The target is the epsilon chain of a Pseudomonadota ATP synthase, a subunit of the enzyme's rotating central stalk. The sequence used, which may be a single domain of the chain, was:
Target: MSTILCNIVSAESEIFSGQVEMVVATGTLGELGITPGHSQLLTGIKAGPVKLILEGGEEKVFFLSGGFIEVQPDAVTLLSDVAERAEDIDEAEAERAKELAERARDDASSDVDFSKAKAELAEVAARLQTLRKMRKK

The binder is a minibinder of 68 residues, and the run began from this sequence:
Starting design: MLSKAEVKRYAALAYRVQRARTGDEEASEEYARRVIAEFGPPWGLELERTPDGRLVLRDANGEEYVIE

In silico complex, binder last:
């Protein structure tokens, strides 16, 4: 089985480094499936799940808050401001954050405040989506 | 297409991550330049090292965003 080195990094830490058979991420232009031998690529990714398929078929799922993916012949690197393992996401906290962001959006008095609330809502929704992705195949 | 704000943020992210991982200023600047080369042209963004040592993004209107 072919593998490629995959690194998931944030400004704070490297959350994952290892050989993978496939990386699945949500690109700004659509879903990306990266396997060894994929052409070189540098493109944005949306907030949401990133799934790694390891040698032997084990899967790991991460939340990334957005960022970009770089594919090189010998490595794939995903960079994000926030990256966390899906199993570490606190669902109750995420649901509360969603409610707060919805209220902030509904109560916004300026375009700037509305846009900030909308962005927060999108991120928390993506965090919840990542939990659901981990729990389902 | 990434928004102008996203391109600025991702260039800063590339720099900060590479700097934290390697401590190599030249490599960090180069990574940020690659991000700008890929995503910056629609916005006229260019990466510049100022004489006083700051790394900045400058848009077509001359506005600056400091990366480091």
């Amino acid at each position: 089985m072919s593998t490629i080195l995959c690194n998931i990094v944030s400004a704070e830490s490297e959350i994952f480094s290892g050989q993978v058979e496939m990386v699945v991420a949500t690109g700004t232009l659509g879903e990306l499936g990266i396997t060894p031998g994929h052409s070189q690529l540098l493109t944005g990714i949306k907030a949401g799940p990133v799934k790694l398929i390891l040698e032997g078929g084990e899967e790991k799922v991460f939340f990334l808050s957005g960022g970009f993916i770089e594919v090189q012949p010998d490595a794939v690197t995903l960079l994000s401001d926030v990256a966390e393992r899906a199993e570490d996401i606190d669902e109750a906290e995420a649901e509360r954050a969603k409610e707060l962001a919805e209220r902030a959006r509904d109560d916004a008095s300026s375009d700037v405040d509305f846009s900030k609330a909308k962005a927060e809502l999108a991120e928390v929704a993506a965090r919840l989506q990542t939990l659901r992705k981990m729990r389902k195949k | 297409m990434l928004s102008k704000a996203e391109v600025k943020r991702y260039a800063a992210l590339a720099y900060r991550v590479q700097r934290a991982r390697t401590g190599d200023e030249e490599a960090s600047e180069e990574y940020a330049r690659r991000v700008i080369a890929e995503f910056g042209p629609p916005w006229g963004l260019e990466l510049e090292r100022t004489p006083d040592g700051r790394l900045v993004l400058r848009d077509a209107n001359g506005e600056e965003y400091v990366i480091e």

The starting design met the target with two helices, while its strands lay away from the contact. In helix 1, the binder's Leu13 and Val17 rested against a greasy strip of the target that included Val9, Ala11 and Leu79. Tyr10 lay over the target's Gly67 and Phe68 and hydrogen-bonded to the backbone of Gly67. Arg9 and Arg21 formed salt bridges with the target's Asp81 and Glu14. In helix 2, Tyr31 and Arg34 both engaged the target's Glu70, Val35 touched Phe68, and Glu38 and Phe39 sat near Leu42 and Thr43. So the site offers a hydrophobic middle with acidic residues around it. Every structure and every verdict on binding below was computed by a model; nothing was measured at the bench.

The first design carried two swaps, Tyr10 to Asn in helix 1 and Phe39 to Leu in helix 2. By the model it was far more likely to bind than the starting design, and it became the working design. The contacts do not account for so large a gain. Asn10 kept the hydrogen bond to the backbone of the target's Gly67 and still lay against Gly67 and Phe68, and Leu39 still covered the target's Leu42 and Thr43. Both new side chains are smaller than the aromatic rings they replaced, so an easier fit is a reasonable inference, but the two swaps came together and neither can claim the credit.

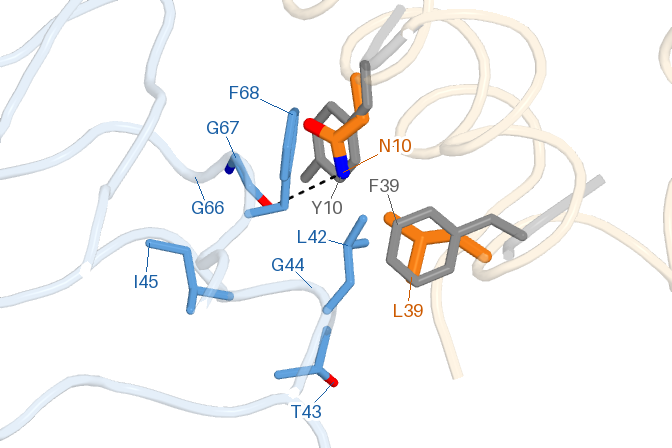
Tyr10 to Asn and Phe39 to Leu, with the old side chains in gray, the new ones in orange and the target's residues, among them Leu42, Thr43, Gly67 and Phe68, in blue. The close-ups each come from a single predicted structure, whose polar contacts are dashed; the text goes by what most predictions agree on, which may be fewer bonds.

The next design changed Met1 to Pro and Leu2 to Glu at the binder's N-terminus, and Leu57 to Val in its second strand. It came out ahead of the working design in the prediction, by a plain margin, and all three swaps were carried forward. Leu2 had rested against the target's Thr28 and Gly44. Glu2 stayed by Thr28 and added a hydrogen bond to the backbone of Gly44. Pro1 kept only a light touch on the target's Leu29, where Met1 had made a fuller contact, and residue 57 had no steady contact with the target either way. A polar side chain may suit this loop at the rim better than a greasy one, though the three swaps were not separated.

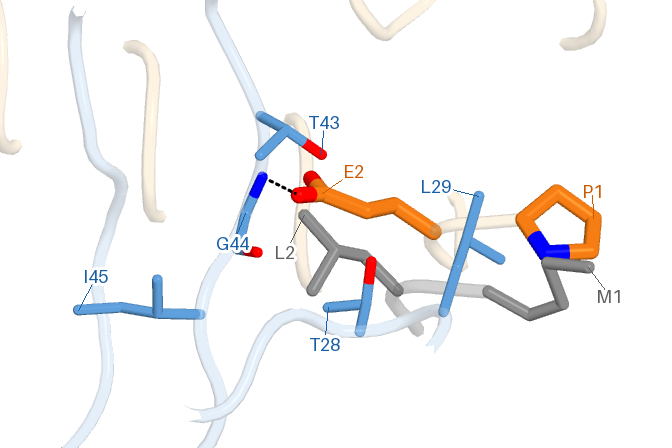
Leu2 to Glu and Met1 to Pro, near the target's Thr28, Leu29, Thr43, Gly44 and Ile45.

Leu13 to Gln in helix 1 was then paired with Arg34 to Leu in helix 2. The predicted effect was strongly negative, and the working design stood. Leu13 had been lying against the target's Phe68, Leu79, Ser80 and Asp81, while Arg34 held a salt bridge with Glu70. The model could not place the new design with confidence, so there are no new contacts to compare. The likely reason is a mismatch at both places, with a polar group put into a greasy patch and a greasy one set beside an acid, but the pair cannot be split.

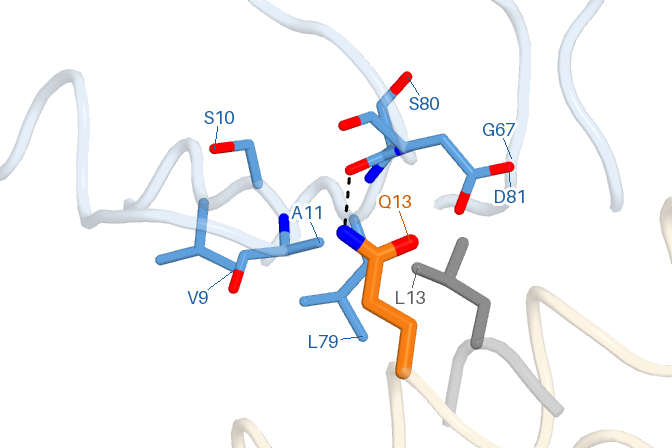
Leu13 to Gln, near the target's Val9, Ser10, Ala11, Gly67, Leu79, Ser80 and Asp81.

Another design combined Asn10 to Leu with Glu38 to Gln. It was inferior to the working design by the score, by a clear but not extreme margin, and was set aside. Leu10 still lay on the target's Gly67 and Phe68, but the hydrogen bond to the Gly67 backbone was gone. Gln38 sat against the target's Leu42 just as Glu38 had. New contacts appeared elsewhere, including a salt bridge between the binder's Arg9 and the target's Asp81, without rescuing the prediction. Leucine has no polar group to replace the lost hydrogen bond, which may be the cause, though the change at position 38 came with it.

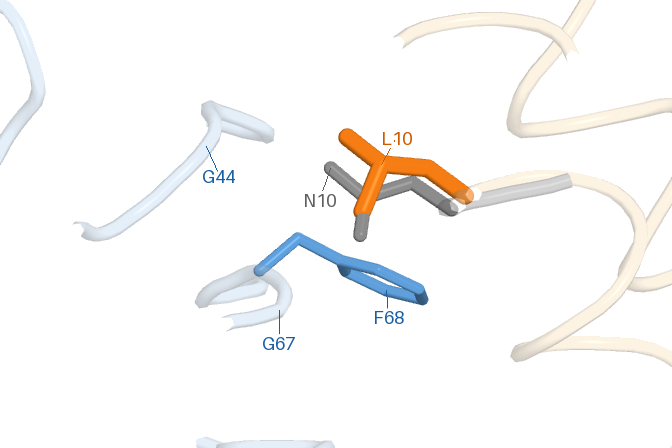
Asn10 to Leu, near the target's Gly44, Gly67 and Phe68.

Position 10 was then tested alone, with Asn10 to Thr. This swap was expected to reduce affinity greatly, and Asn10 stayed. Thr10 still touched the target's Phe68 but lost both its contact with Gly67 and the hydrogen bond to that residue's backbone. Glu2 picked up hydrogen bonds to the target's Thr28 and Thr43, which did not make up for it in the model. Threonine is polar but shorter than asparagine, so it may simply fail to reach Gly67.

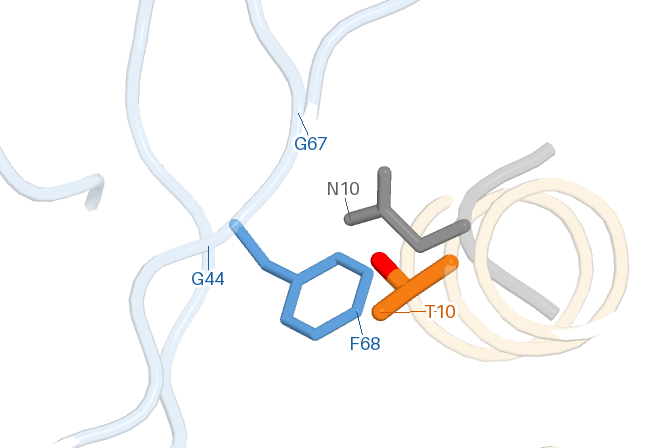
Asn10 to Thr, near the target's Gly44, Gly67 and Phe68.

Three swaps came together in the following design: Ala14 to Leu and Arg16 to Ile in helix 1, and Leu39 to Ala in helix 2. It fell far behind the working design in the prediction and was dropped. Before the change, Ala14 sat against the target's Phe68, Arg16 only grazed Ala11, and Leu39 covered Leu42. The model gave no trustworthy placement afterwards. Shrinking Leu39 to alanine would be expected to uncover the target's Leu42, but any of the three could be responsible.

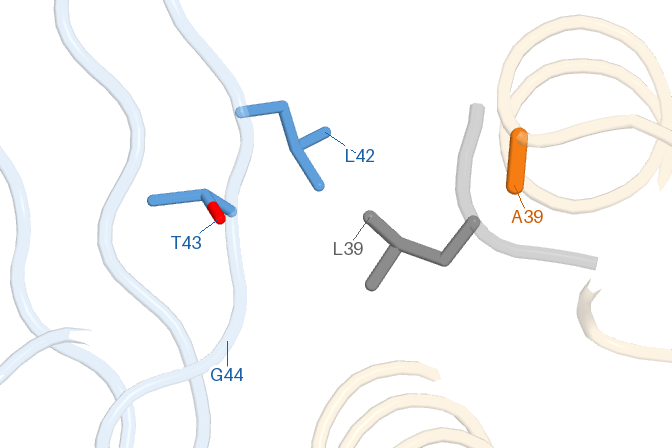
Leu39 to Ala, with the variant laid onto the earlier design's pose, near the target's Leu42, Thr43 and Gly44.

A lone swap at the N-terminal loop, Glu2 to Gln, left the score about where it was, and the working design was kept. Glu2 had touched the target's Thr28 and hydrogen-bonded to the backbone of Gly44. Gln2 stayed against both residues without that hydrogen bond. The two side chains are similar in size and both polar, so the model may have little reason to prefer one, and the negative charge does not look essential.

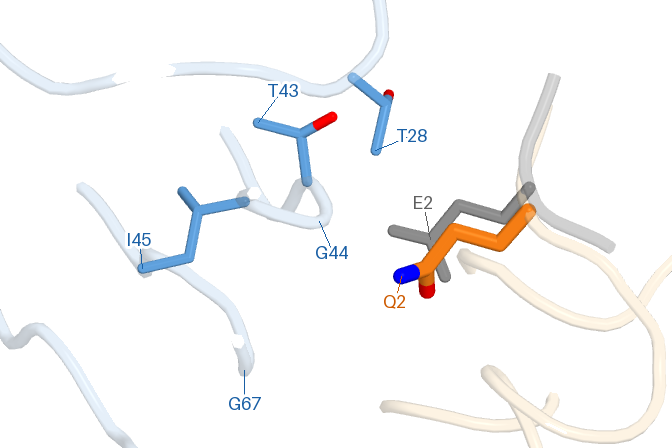
Glu2 to Gln, near the target's Thr28, Thr43, Gly44, Ile45 and Gly67.

Glu2 to Asp was tried together with Tyr65 to Phe in the binder's third strand. By the model this design was no more and no less likely to bind, and neither swap was adopted. Asp2 gave up the hydrogen bond to the Gly44 backbone and made one to the target's Thr28 instead. Residue 65 had no steady contact with the target before or after. One polar contact seems to have stood in for another at the rim.

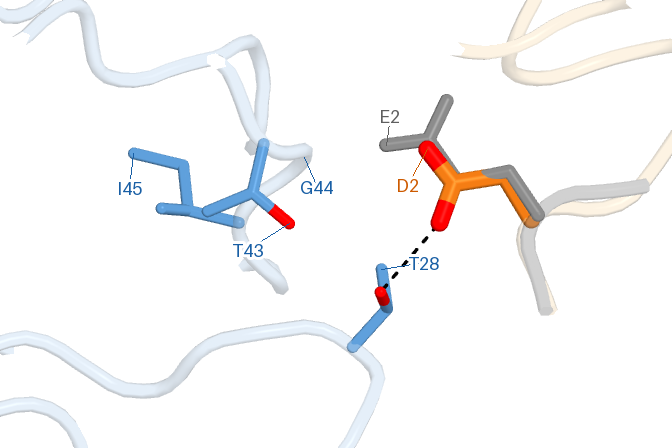
Glu2 to Asp, near the target's Thr28, Thr43, Gly44 and Ile45.

Ala14 to Val, made alone in helix 1, had no appreciable predicted effect, and alanine stayed. Val14 touched the target's Phe68, as Ala14 had. Around it the contacts shifted: Asn10 lost its hold on Gly67, including the hydrogen bond, while Leu13 moved from Phe68 to Gly67 and Glu2 gained a hydrogen bond to Thr43. Valine is only a little larger than alanine and equally nonpolar, which may be why it was tolerated. The level score also warns against treating the Asn10 hydrogen bond as the whole story at that position.

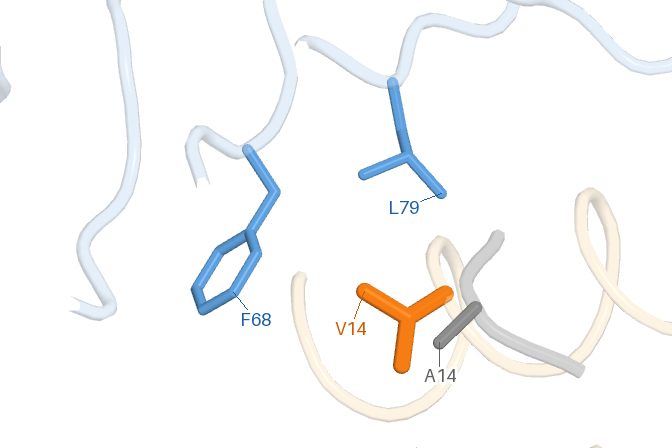
Ala14 to Val, near the target's Phe68 and Leu79.

The design after that joined Ala14 to Lys, Arg21 to Asn and Leu39 to Phe. It was much less likely to bind, by the model, and none of the three was kept. In the working design Ala14 lay on the target's Phe68, Arg21 formed a salt bridge with Glu14, and Leu39 covered Leu42. No dependable placement came back for the new design. A charged lysine facing Phe68 and the loss of positive charge opposite Glu14 are both plausible causes, but the design does not tell them apart.

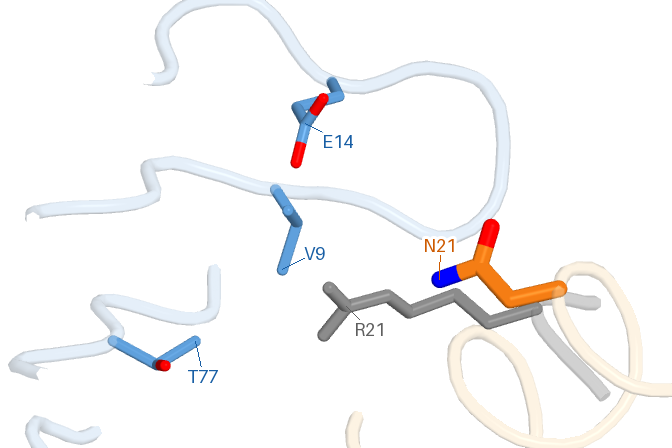
Arg21 to Asn, with the variant laid onto the earlier design's pose, near the target's Val9, Glu14 and Thr77.

Pro42 to Arg changed a loop residue just after helix 2. This single swap was expected to enhance affinity, by a plain margin, and Arg42 joined the working design. Neither Pro42 nor Arg42 made a steady contact with the target. The only contact gained was between the binder's Leu39 and the target's Thr43, which is thin evidence for a cause, so the contacts leave this gain unexplained.

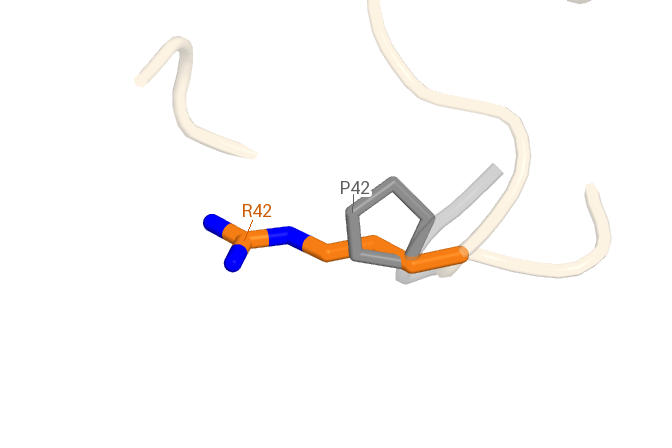
Pro42 to Arg, in a part of the binder with no target residue close enough to be drawn.

With Arg42 in place, a triple design brought Leu13 to Trp, Arg21 to Leu and Leu39 to Glu. It was far inferior by the score, and the working design was unchanged. Leu13 had been resting on the target's Phe68, Leu79, Ser80 and Asp81, Arg21 had paired with Glu14, and Leu39 had covered Leu42 and Thr43. The model offered no firm pose for the replacement. Tryptophan is much bulkier than leucine, and a glutamate is a poor partner for the greasy Leu42, so more than one of the swaps could have done the harm.

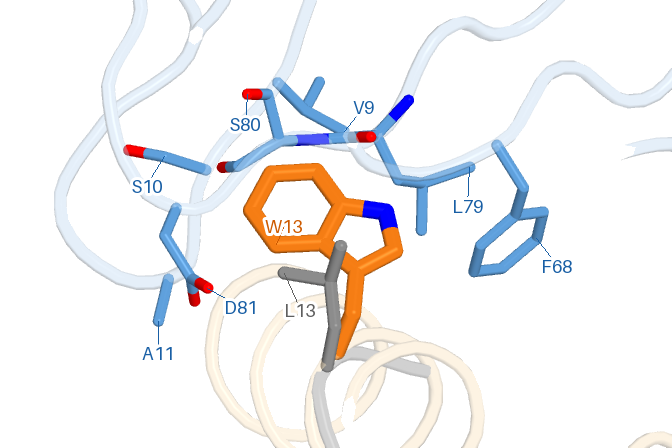
Leu13 to Trp, with the variant laid onto the earlier design's pose, near the target's Val9, Ser10, Ala11, Phe68, Leu79, Ser80 and Asp81.

Leu13 to Phe came with Arg34 to Lys. The predicted effect was again strongly negative, and both swaps were discarded. This time there was a pose to read. Phe13 kept its contact with the target's Asp81 but lost Phe68, Leu79 and Ser80. Lys34 preserved the salt bridge with Glu70 and also lay against Leu42. Since the charge pairing survived, suspicion falls on position 13, where the larger ring may not fit the space leucine fills, but Arg34 to Lys was not tested alone.

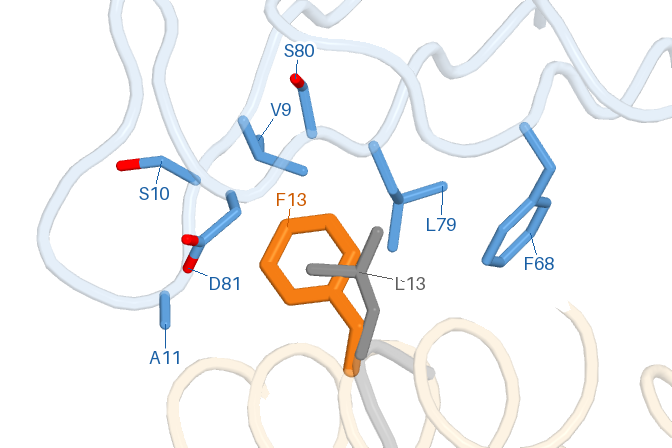
Leu13 to Phe, near the target's Val9, Ser10, Ala11, Phe68, Leu79, Ser80 and Asp81.

Two arginines were altered at once in the next design, Arg21 to Lys and Arg34 to His. It finished level with the working design in the prediction, and both arginines remained. Lys21 had no steady contact with the target, so the salt bridge to Glu14 was lost, and His34 only skimmed Leu42 and Glu70, where Arg34 had held a salt bridge. Lysine keeps the positive charge near Glu14, which may be enough for the model even without a formed pair.

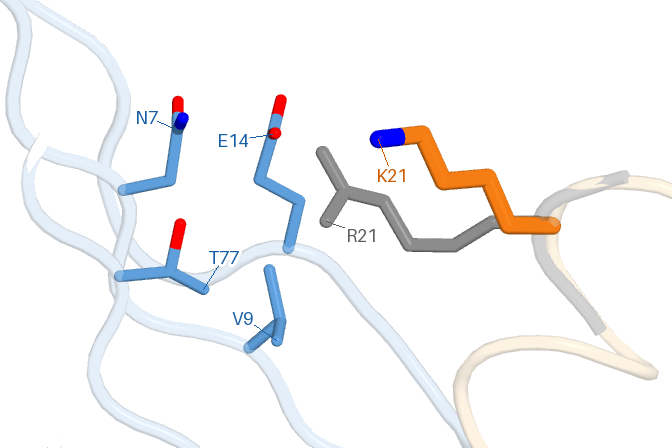
Arg21 to Lys, near the target's Asn7, Val9, Glu14 and Thr77.

Glu2 to Gln was then repeated, now in the presence of Arg42. Once more the model saw no real difference, and Glu2 stayed. The hydrogen bond from Glu2 to the Gly44 backbone disappeared, and Gln2 made only passing contact with the target's Thr28, Gly44 and Gly67. As before, the likeliest reading is that any contribution from this exposed polar residue is small.

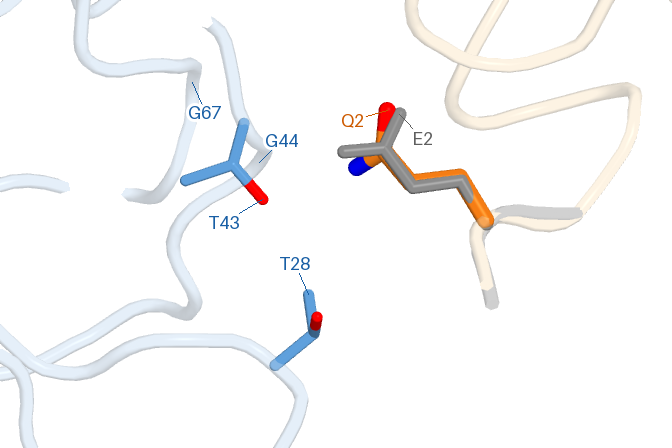
Glu2 to Gln, near the target's Thr28, Thr43, Gly44 and Gly67.

Leu13 to Gly was combined with Arg21 to Ile. The design was much less likely to bind, by the model, and the working design held. The swaps put at risk Leu13's contacts with the target's Phe68, Leu79, Ser80 and Asp81, and Arg21's salt bridge with Glu14; the model found no reliable placement for the new design. Glycine has no side chain to cover the greasy patch, and isoleucine cannot pair with an acid, so either swap or both may be to blame.

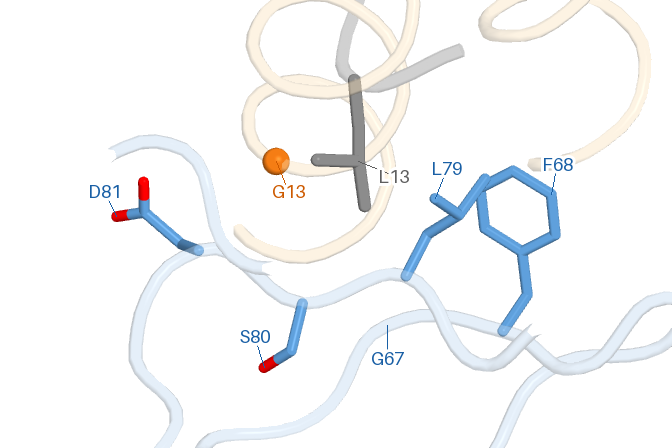
Leu13 to Gly, near the target's Gly67, Phe68, Leu79, Ser80 and Asp81.

Ala20 to Val, a single swap in helix 1, left the predicted binding essentially unchanged, and alanine was retained. Ala20 had sat against the target's Ala11, and Val20 only grazed it. The extra bulk gained no contact, which fits the flat result.

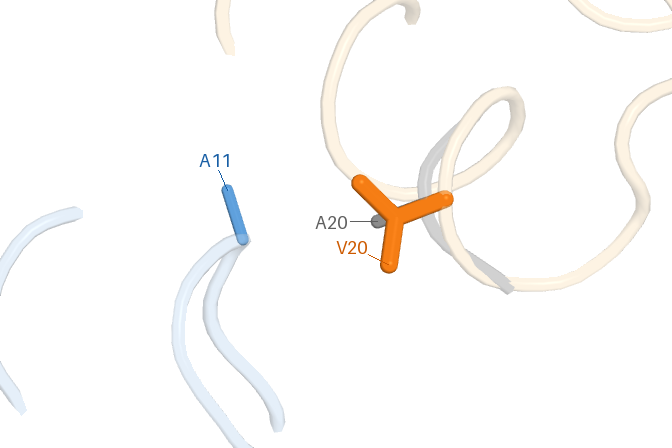
Ala20 to Val, near the target's Ala11.

The best design of the run was therefore the one that added Pro42 to Arg to the earlier swaps: Met1 to Pro, Leu2 to Glu, Tyr10 to Asn, Phe39 to Leu and Leu57 to Val. The model ranked it far ahead of the starting design and placed it with confidence.
Final design: PESKAEVKRNAALAYRVQRARTGDEEASEEYARRVIAELGPRWGLELERTPDGRLVVRDANGEEYVIE

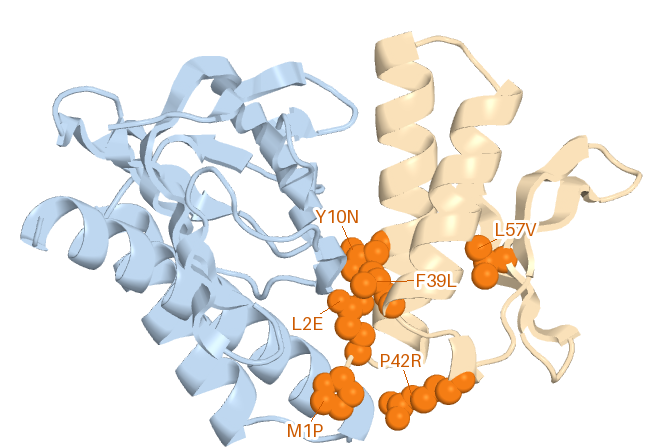
The whole final complex, with the target in pale blue, the binder in pale orange and the side chains that differ from the starting design as orange spheres.

What the predictions favor for this target is a two-helix face with a greasy center and well-placed polar and charged groups around it. At the center is Leu13, lying on the target's Phe68, Leu79, Ser80 and Asp81. Gln, Trp, Phe and Gly there all belonged to designs that fell far behind, always with a partner swap, so a mid-sized nonpolar side chain is the safest choice, though not a proven need. Val17, Val35 and Tyr31 add to this core and were never varied. Ala14 and Ala20 each tolerated valine without gain; larger or charged residues at 14 appeared only in failing combinations.

Position 10 favors asparagine, which can reach the target's Gly67 backbone. Threonine alone was much worse in the model, and leucine was worse alongside another swap. Position 39 seems to want leucine against the target's Leu42 and Thr43, since Ala, Phe and Glu all came in poorly scored groups, but none was tested alone.

Near the target's acidic Glu14 and Glu70, positive charge at positions 21 and 34 is a sensible default. The exact salt bridges look dispensable, because Lys21 with His34 scored level, whereas designs putting neutral residues at either position did badly in company with other swaps. At position 2, Glu, Gln and Asp were interchangeable in the model, so a polar residue is enough. Arg42 helped in the prediction without touching the target, a reminder that contacts alone do not explain every gain. The things to avoid, on this evidence, are polar or oversized groups over the greasy center and the loss of asparagine's reach to Gly67.